Antibody Fv variants against a peptidase S26 domain-containing protein

The target, a peptidase S26 domain-containing protein from Actinomycetota: MFGFSTVVVSGNSMSPAYNQGDFLLIRSLSGQRHTFSIGQVYLVQDPNREGVKLLKRLKESRMEHGIIRYWVEGDSKESNDSRSWGWLEGDKFVGKVLLRYRKG

The starting Fv, with heavy (H:) and light (L:) chains each numbered sequentially: VH: QVQLVQSGAEVKKPGSSVKVSCKASGGTSNNYFIHWVRQAPGQGLEWMGIIHIKYGGAYYNQRFKGRVTITADESTSTAYMELSSLRSEDTAVYYCARLGPGPRAVDALDVWGQGTLVTVSS VL: DIVMTQTPLSLSVTPGQPASISCRSSQSLEDSVDASDLHWYLQKPGQSPQLLIYEGSNRFSGVPDRFSGSGSGTDFTLKISRVEAEDVGVYYCMQLDETPYTFGQGTKLEIK

The predicted pose of the binder on its target:
């Protein structure tokens, strides 16, 4: 989980920003606390399905009792995201989308 | 022990094109990115774009306004950068550099080619 | 575009003395609180750039321990504890946080 990698977009939760078949450059977010930027797209671990990673946009962060919590959404209204999951902690953020280097 | 070996120096007329190659050797994987960076004489470094060797596709610095094309040939582990509509200000040394993933990969441009001087002269 | 500003642009150092080079980014490189997206390169005369420090403070393989990097957010520093003749060249900082990826202007180190 170190360094840079590729993700191929599956599904439409980030349409039209990222579409199925797009190749993205991802910087891995390993093990440590990170500061995350509002409006940036991240690769997040699905809180309900082990090993499933999803692209979501960070919409809001909130400090509660010394813990930062994060609200993420797909750009599509049909996205399964914080609207059903609630707030996530930072350990669910496993990659940062840097750019699309190949269109689907 | 990865090495990047670039094609030789070129002298070009304004309005023509140049294609620089960057061949990787000594590695066992094509799962990495090649960046292109140029340096005009006496000037700093300017990022031009990126490609994945295995998967192809490219992303460009918009400053080049569609004049740059970056391609890759996975079978030869070779990336190419082509710059068209050459101008005198495109005179520079052109470098390729590697960015690779993996558990021991460094999150930086850790291997650089030797550079290719392109001189644009009327 | 993230602008990387280096100071000084030129530095003349007596051998054995310390040197310090500053790099400031126009916006925080914040997504890597524990590992910066800020890297340092040395370009020796007539050579390609070579990696010195990656992710703010990690020495690349083979780099002498007299080189160190520090900083976070917008302010980063490269230090050489004792400058040697082989350290001459141009030092660049680079950010890999946001495209287009950008370098500082360079700092030329000379021995005097």
């Amino acid at each position: 989980m170190f360094g840079f990698s590729t993700v191929v977009v599956s599904g439409n939760s980030m349409s039209p920003a990222y579409n199925q078949g797009d190749f993205l450059l991802i910087r891995s977010l390993s093990g440590q606390r990170h500061t995350f930027s509002i409006g940036q797209v991240y690769l997040v671990q699905d809180p309900n399905r082990e090993g499933v990673k999803l692209l979501k946009r960070l919409k809001e962060s909130r400090m509660e009792h010394g813990i930062i919590r994060y609200w993420v959404e797909g750009d599509s209204k049909e996205s399964n995201d914080s609207r059903s999951w609630g707030w996530l902690e930072g350990d669910k953020f496993v990659g940062k989308v840097l750019l699309r280097y190949r269109k689907g | 022990q990865v090495q990047l070996v670039q094609s030789g120096a070129e002298v070009k007329k304004p309005g023509s094109s140049v294609k620089v190659s960057c061949k990787a050797s000594g590695g066992t994987s094509n799962n990495y990115f090649i960046h292109w960076v140029r340096q005009a004489p006496g000037q700093g470094l300017e990022w031009m774009g990126i490609i994945h060797i295995k998967y192809g596709g490219a992303y460009y610095n918009q400053r080049f306004k569609g004049r740059v094309t970056i391609t890759a040939d996975e079978s030869t582990s070779t990336a190419y950068m082509e710059l068209s509509s050459l101008r005198s200000e495109d005179t520079a040394v052109y470098y390729c550099a590697r960015l690779g993933p993996g558990p021991r990969a460094v999150d930086a441009l850790d291997v650089w080619g030797q550079g290719t001087l392109v001189t644009v002269s009327s | 575009d993230i602008v990387m500003t280096q100071t000084p642009l030129s530095l003349s150092v007596t051998p054995g003395q310390p040197a310090s080079i500053s790099c400031r980014s126009s916006q925080s490189l914040e997504d890597s609180v524990d590992a910066s997206d800020l890297h340092w390169y040395l370009q020796k005369p007539g050579q390609s750039p070579q990696l010195l420090i990656y992710e703010g403070s990690n020495r690349f393989s083979g780099v002498p321990d007299r080189f160190s990097g520090s900083g976070s957010g917008t302010d980063f520093t490269l230090k050489i504890s004792r400058v040697e003749a082989e350290d001459v060249g141009v030092y660049y900082c680079m950010q890999l946080d946001e495209t287009p990826y950008t370098f500082g202007q360079g700092t030329k180190l000379e021995i005097k």

All structures here, and all verdicts on whether an edit helps, harms or preserves binding, are computed rather than measured.

1. What does D to P at position L:97 do? This CDR-L3 aspartate holds target K96 through a salt bridge and a backbone hydrogen bond. Result: The variant ranks worse than the start, which remains the current lead. Its placement on the target is uncertain, but proline cannot form the salt bridge and also constrains the backbone, so either effect could be responsible.

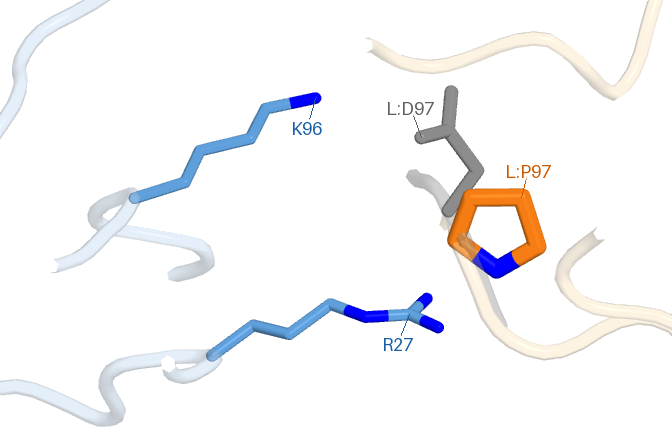
D to P at position L:97, with the old side chain in gray, the new one in orange, and target R27 and K96 in blue. These views use one predicted model apiece and draw its polar contacts as dashes; the text follows the consensus of the predictions, so the two can differ.

2. How does Y to W at position H:59 fare? The tyrosine, in CDR-H2, rests against L99 on a target strand. Result: Tryptophan ranks worse and is not kept. No reliable model shows where it settles, though its larger double ring may be hard to fit beside the target leucine.

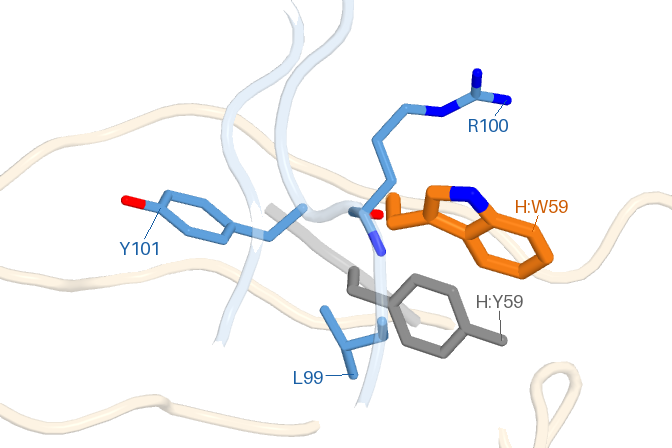
Y to W at position H:59, shown with target L99, R100 and Y101.

3. What about Y to V at position H:59, which replaces the same ring on target L99 with a small branched side chain? Result: This variant ranks about level with the current lead, and tyrosine stays. Valine's contacts cannot be read with confidence. Taken with the tryptophan variant, the outcome suggests that this position tolerates a smaller hydrophobic group more readily than a larger one.

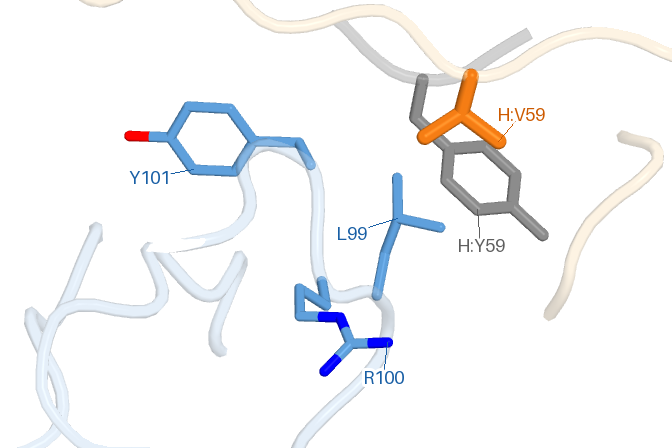
Y to V at position H:59, shown with target L99, R100 and Y101.

4. What follows from E to H at position L:30? The CDR-L1 glutamate lies against target T35 and hydrogen bonds to target S37. Result: The design ranks worse, so glutamate is retained. Histidine is shorter and lacks the negative charge, which may suit this polar stretch less well, but the modelled complex is too uncertain to confirm that.

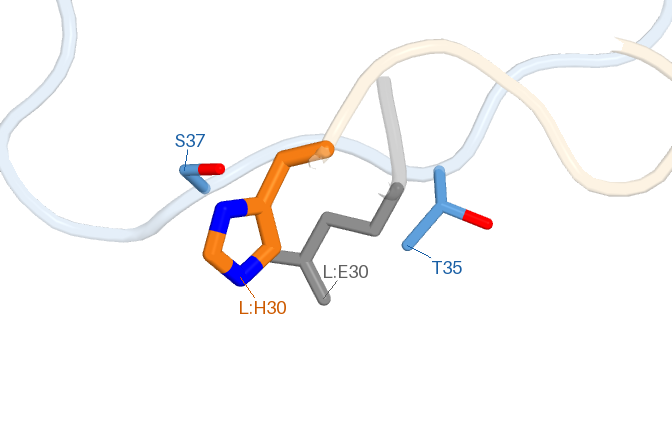
E to H at position L:30, beside target T35 and S37.

5. Does L to I at position H:99 matter? This CDR-H3 leucine sits against the ring of target F4. Result: Isoleucine ranks worse and is dropped. There is no dependable structure to explain why. Since the two side chains match in size and are both hydrophobic, branching next to the backbone is a plausible cause.

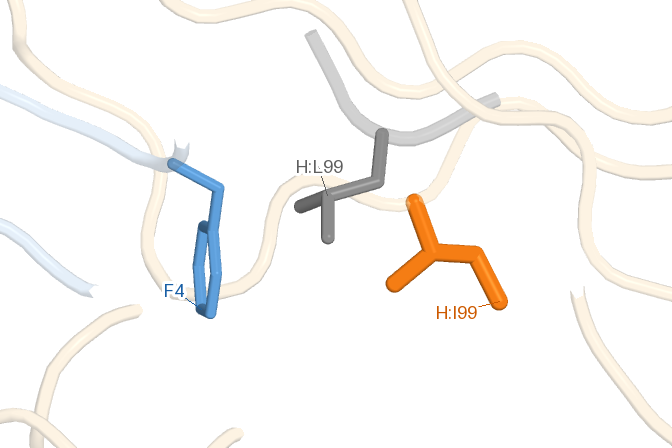
L to I at position H:99, with the variant overlaid on the earlier design's pose near target F4.

6. What happens with Y to N at position L:101? The CDR-L3 tyrosine only grazes a patch formed by target L25, L98 and L99. Result: The variant ranks worse, leaving the current lead unchanged. Its contacts are unresolved, although a short polar amide would be expected to offer little to a surface of leucines.

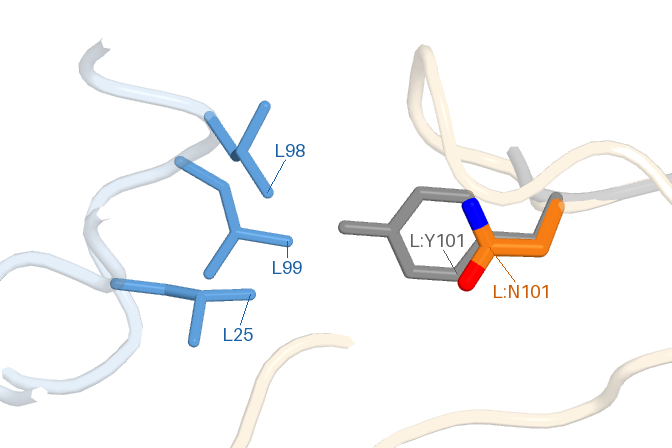
Y to N at position L:101, overlaid on the earlier design's pose with target L25, L98 and L99.

7. How does G to Y at position H:102 compare? This CDR-H3 glycine has no consistent contact with the target. Result: With tyrosine the design ranks worse, and glycine stays. The prediction gives no trustworthy placement. The loop may need glycine's backbone freedom, or it may lack room for a ring.

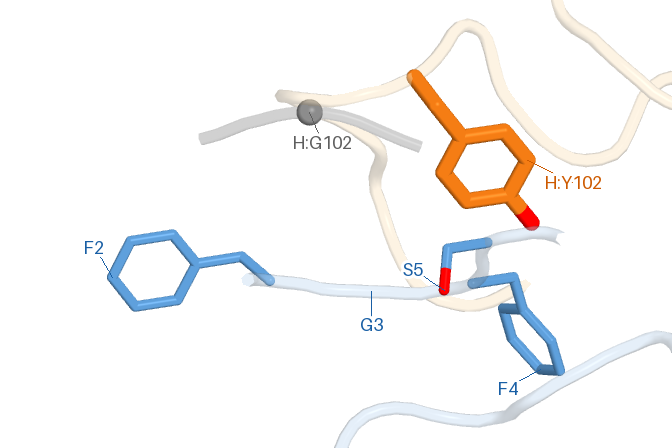
G to Y at position H:102, shown with target F2, G3, F4 and S5.

8. What is the effect of D to L at position L:31? The CDR-L1 aspartate makes only faint contact with target R27, L29, H34 and T35. Result: This variant ranks better and becomes the current lead. The leucine lies against target R27, and its backbone hydrogen bonds to target H34. Elsewhere, H:D107 gains a salt bridge with target R27, while L:E30 loses its hydrogen bond to target S37. Arginine has a hydrocarbon stem as well as a charged tip, and the gain may come from giving it both a nonpolar neighbour and a new acidic partner.

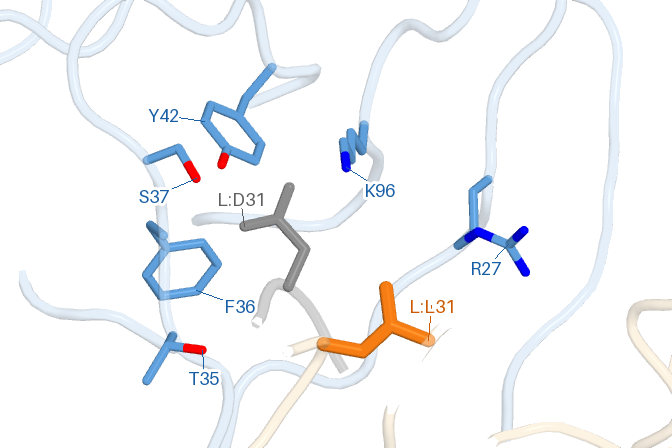
D to L at position L:31, among target R27, T35, F36, S37, Y42 and K96.

9. What does D to I at position H:107 change? In the current lead, this CDR-H3 aspartate touches target G3 and F4, hydrogen bonds to the G3 backbone and forms a salt bridge with target R27. Result: The ranking is about the same, and the edit is not carried forward. Isoleucine merely brushes target F2, F4 and R27, so the contacts do not explain the tie. Perhaps the aspartate's polar bonds only just repay the cost of stripping water from its charge.

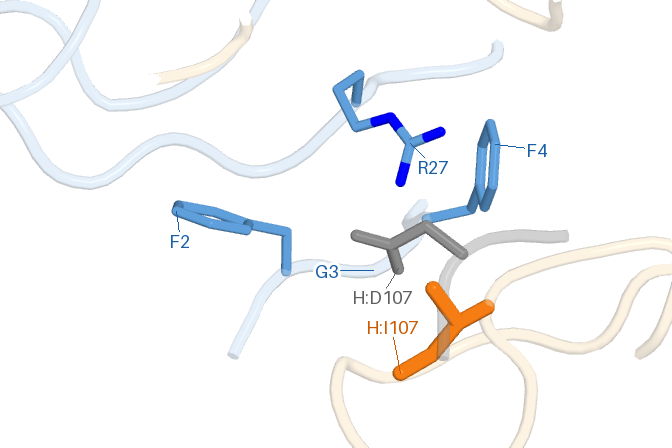
D to I at position H:107, shown with target F2, G3, F4 and R27.

10. How does Y to F at position L:101 fare? The edit removes just the hydroxyl from the ring that skims target L25, L98 and L99. Result: Phenylalanine ranks far better and joins L:L31 in the current lead. The ring now settles against target L98 and L99. A hydroxyl is costly to bury without a hydrogen-bond partner, so removing it probably lets the ring seat among the leucines. A preference for nonpolar bulk would also account for asparagine's poor showing here.

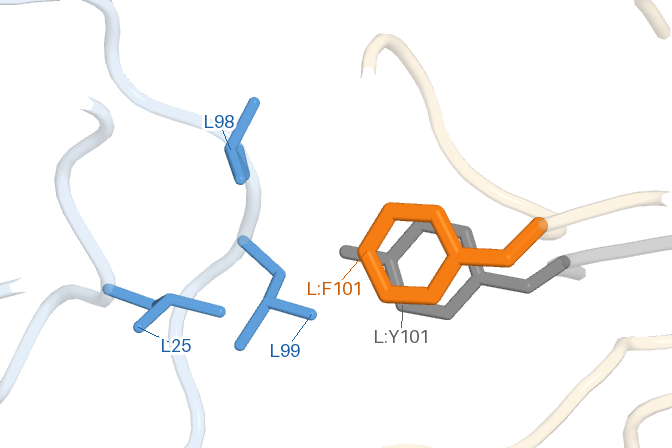
Y to F at position L:101, beside target L25, L98 and L99.

11. What comes of L to W at position H:99, where the CDR-H3 leucine meets target F4? Result: The variant ranks worse, and leucine is kept. Tryptophan reaches target F2 and L25 as well as F4, but H:I50 and L:F101 lose their packing against target L99, and L:L96 comes off target F4. The large ring seems to gain its contacts at its neighbours' expense. Since isoleucine also fell short, this site probably selects for leucine's shape.

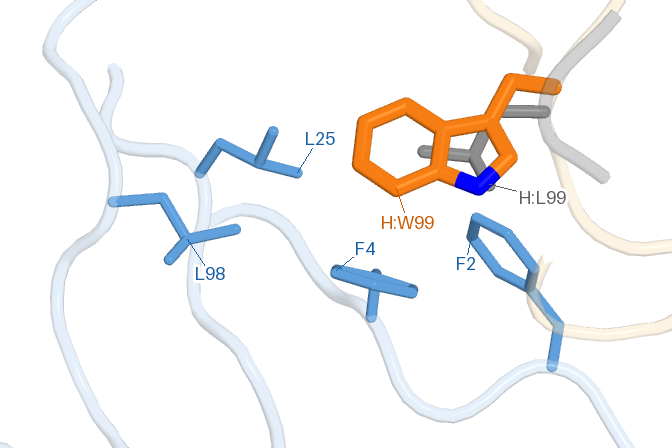
L to W at position H:99, shown with target F2, F4, L25 and L98.

12. What about T to L at position L:99? This CDR-L3 threonine leans on target L99. Result: The design ranks far worse and is set aside. The new leucine touches target L98 and L99, while H:F33 picks up target T6 and H:D107 packs against target R27. However, H:A58 loses its backbone hydrogen bond with target Y101, H:I50 its packing against target L99, and L:E55 its salt bridge with target R27. Changes across both chains suggest that the bigger side chain shifts how the whole Fv sits.

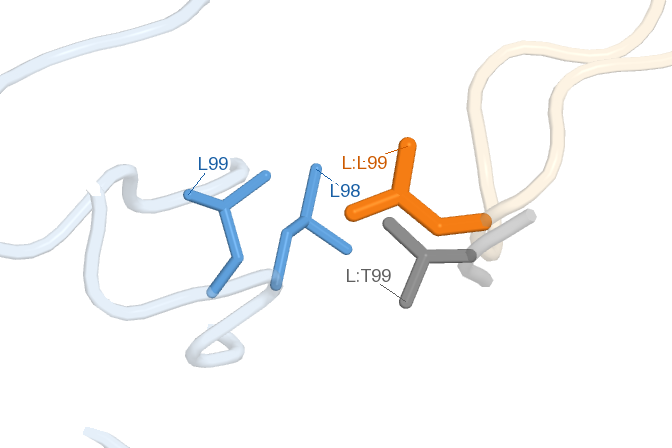
T to L at position L:99, beside target L98 and L99.

13. How does G to Y at position H:57 turn out? The CDR-H2 glycine lightly touches target Y101 and R102. Result: Tyrosine ranks far worse, so the current lead stands. The ring lies along target Y101, R102 and K103, H:Y55 gains packing against target R102, and L:E98 forms a salt bridge with target K96. Gone are the backbone hydrogen bonds from H:Y55 to target R102 and from H:A58 to target Y101, along with the packing of L:F101 against target L99. Glycine likely lets this loop approach the target strand closely enough to make those bonds.

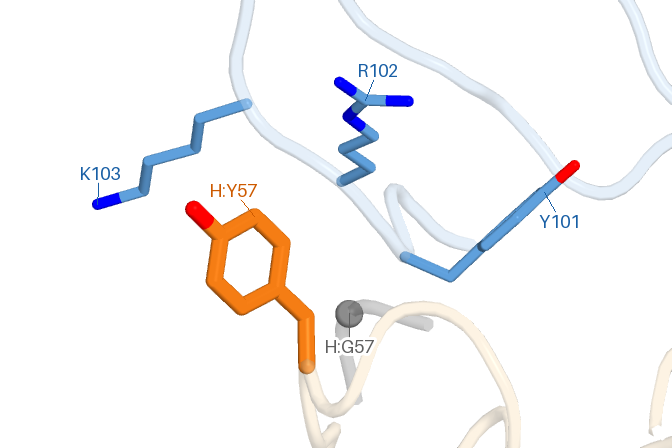
G to Y at position H:57, shown with target Y101, R102 and K103.

14. What does F to G at position H:33 do? The CDR-H1 phenylalanine presses against target L25 and Y101. Result: This variant ranks far worse and is not kept. Glycine makes no lasting contact. H:I50 now touches target Y101, and H:H52 and H:Y55 engage target T6, but the backbone hydrogen bonds of H:Y55 and H:A58 disappear, as does the contact of L:S32 with target F2. The ring probably both covers a hydrophobic patch and helps keep CDR-H2 aligned with the target.

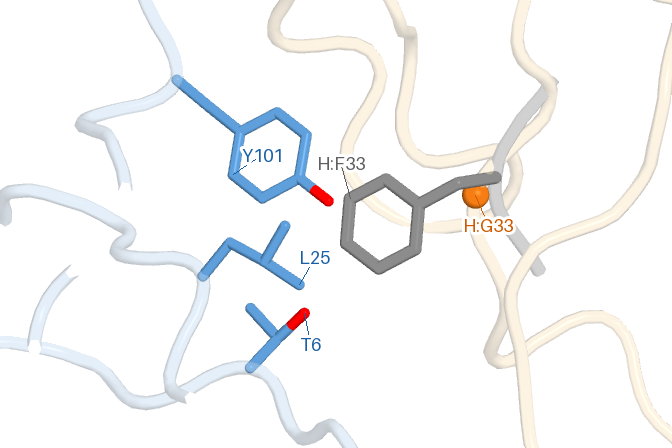
F to G at position H:33, shown with target T6, L25 and Y101.

15. What happens with P to L at position H:101? This CDR-H3 proline has no stable contact with the target. Result: Leucine ranks better and is carried into the current lead. It packs against target F4 and S5, and neighbouring H:G102 forms a backbone-to-backbone hydrogen bond with target F4. H:D107 also gains packing against target R27, though L:E55 loses its salt bridge to that arginine. Replacing proline may free the loop to line up with the target strand while adding a useful hydrophobic side chain.

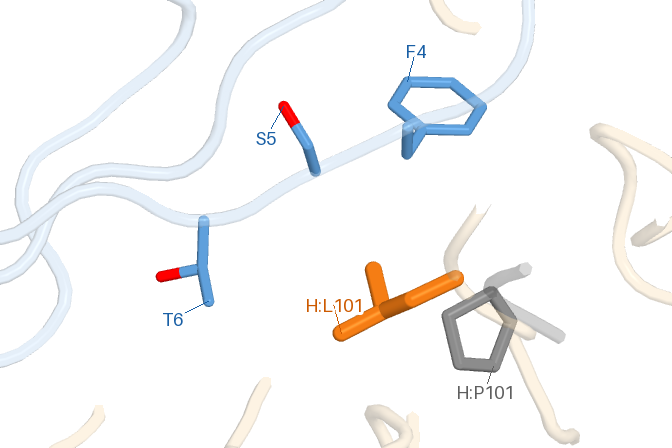
P to L at position H:101, beside target F4, S5 and T6.

The best design overall combines D to L at position L:31, Y to F at position L:101 and P to L at position H:101. It ranks far better than the start, and its interface is predicted with confidence.

Its sequence: VH: QVQLVQSGAEVKKPGSSVKVSCKASGGTSNNYFIHWVRQAPGQGLEWMGIIHIKYGGAYYNQRFKGRVTITADESTSTAYMELSSLRSEDTAVYYCARLGLGPRAVDALDVWGQGTLVTVSS VL: DIVMTQTPLSLSVTPGQPASISCRSSQSLELSVDASDLHWYLQKPGQSPQLLIYEGSNRFSGVPDRFSGSGSGTDFTLKISRVEAEDVGVYYCMQLDETPFTFGQGTKLEIK

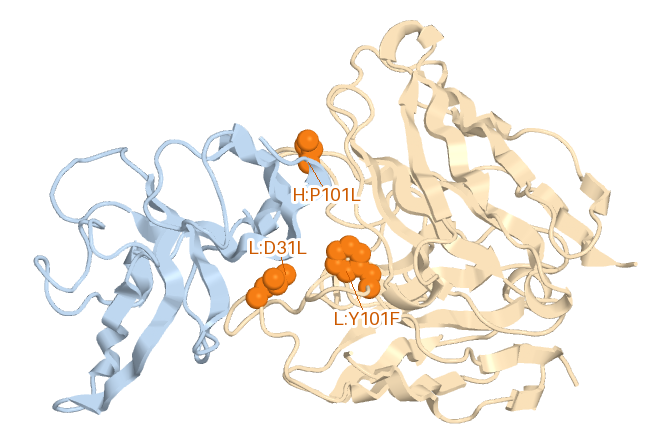
The whole final complex, with the target in pale blue, the binder in pale orange and the side chains that differ from the start as orange spheres.

What does this target want from a binder? The predictions favor well-fitted nonpolar side chains over its hydrophobic strands: phenylalanine at H:33 against target L25 and Y101, phenylalanine at L:101 against target L98 and L99, and leucines at H:99 and H:101 against target F4. They also favor close backbone pairing, with H:Y55 and H:A58 bonded to target R102 and Y101 respectively, and H:G102 to target F4. Glycine is preferred to tyrosine at both H:57 and H:102.

Around the target's basic residues, the favored design places L:D97 by K96 and surrounds R27 with L:D37, H:D107 and the nonpolar L:L31, although the charge at H:107 appears dispensable. Glutamate is preferred to histidine at L:30, while H:59 accepts tyrosine or valine.

The predictions argue against polar side chains at L:101, proline at L:97 or H:101, isoleucine at H:99 and loss of the ring at H:33. They also disfavor extra bulk at H:57, H:59, H:99 and L:99. A larger side chain can touch more of this target and still lower predicted binding, apparently by disturbing the packing and backbone bonds around it.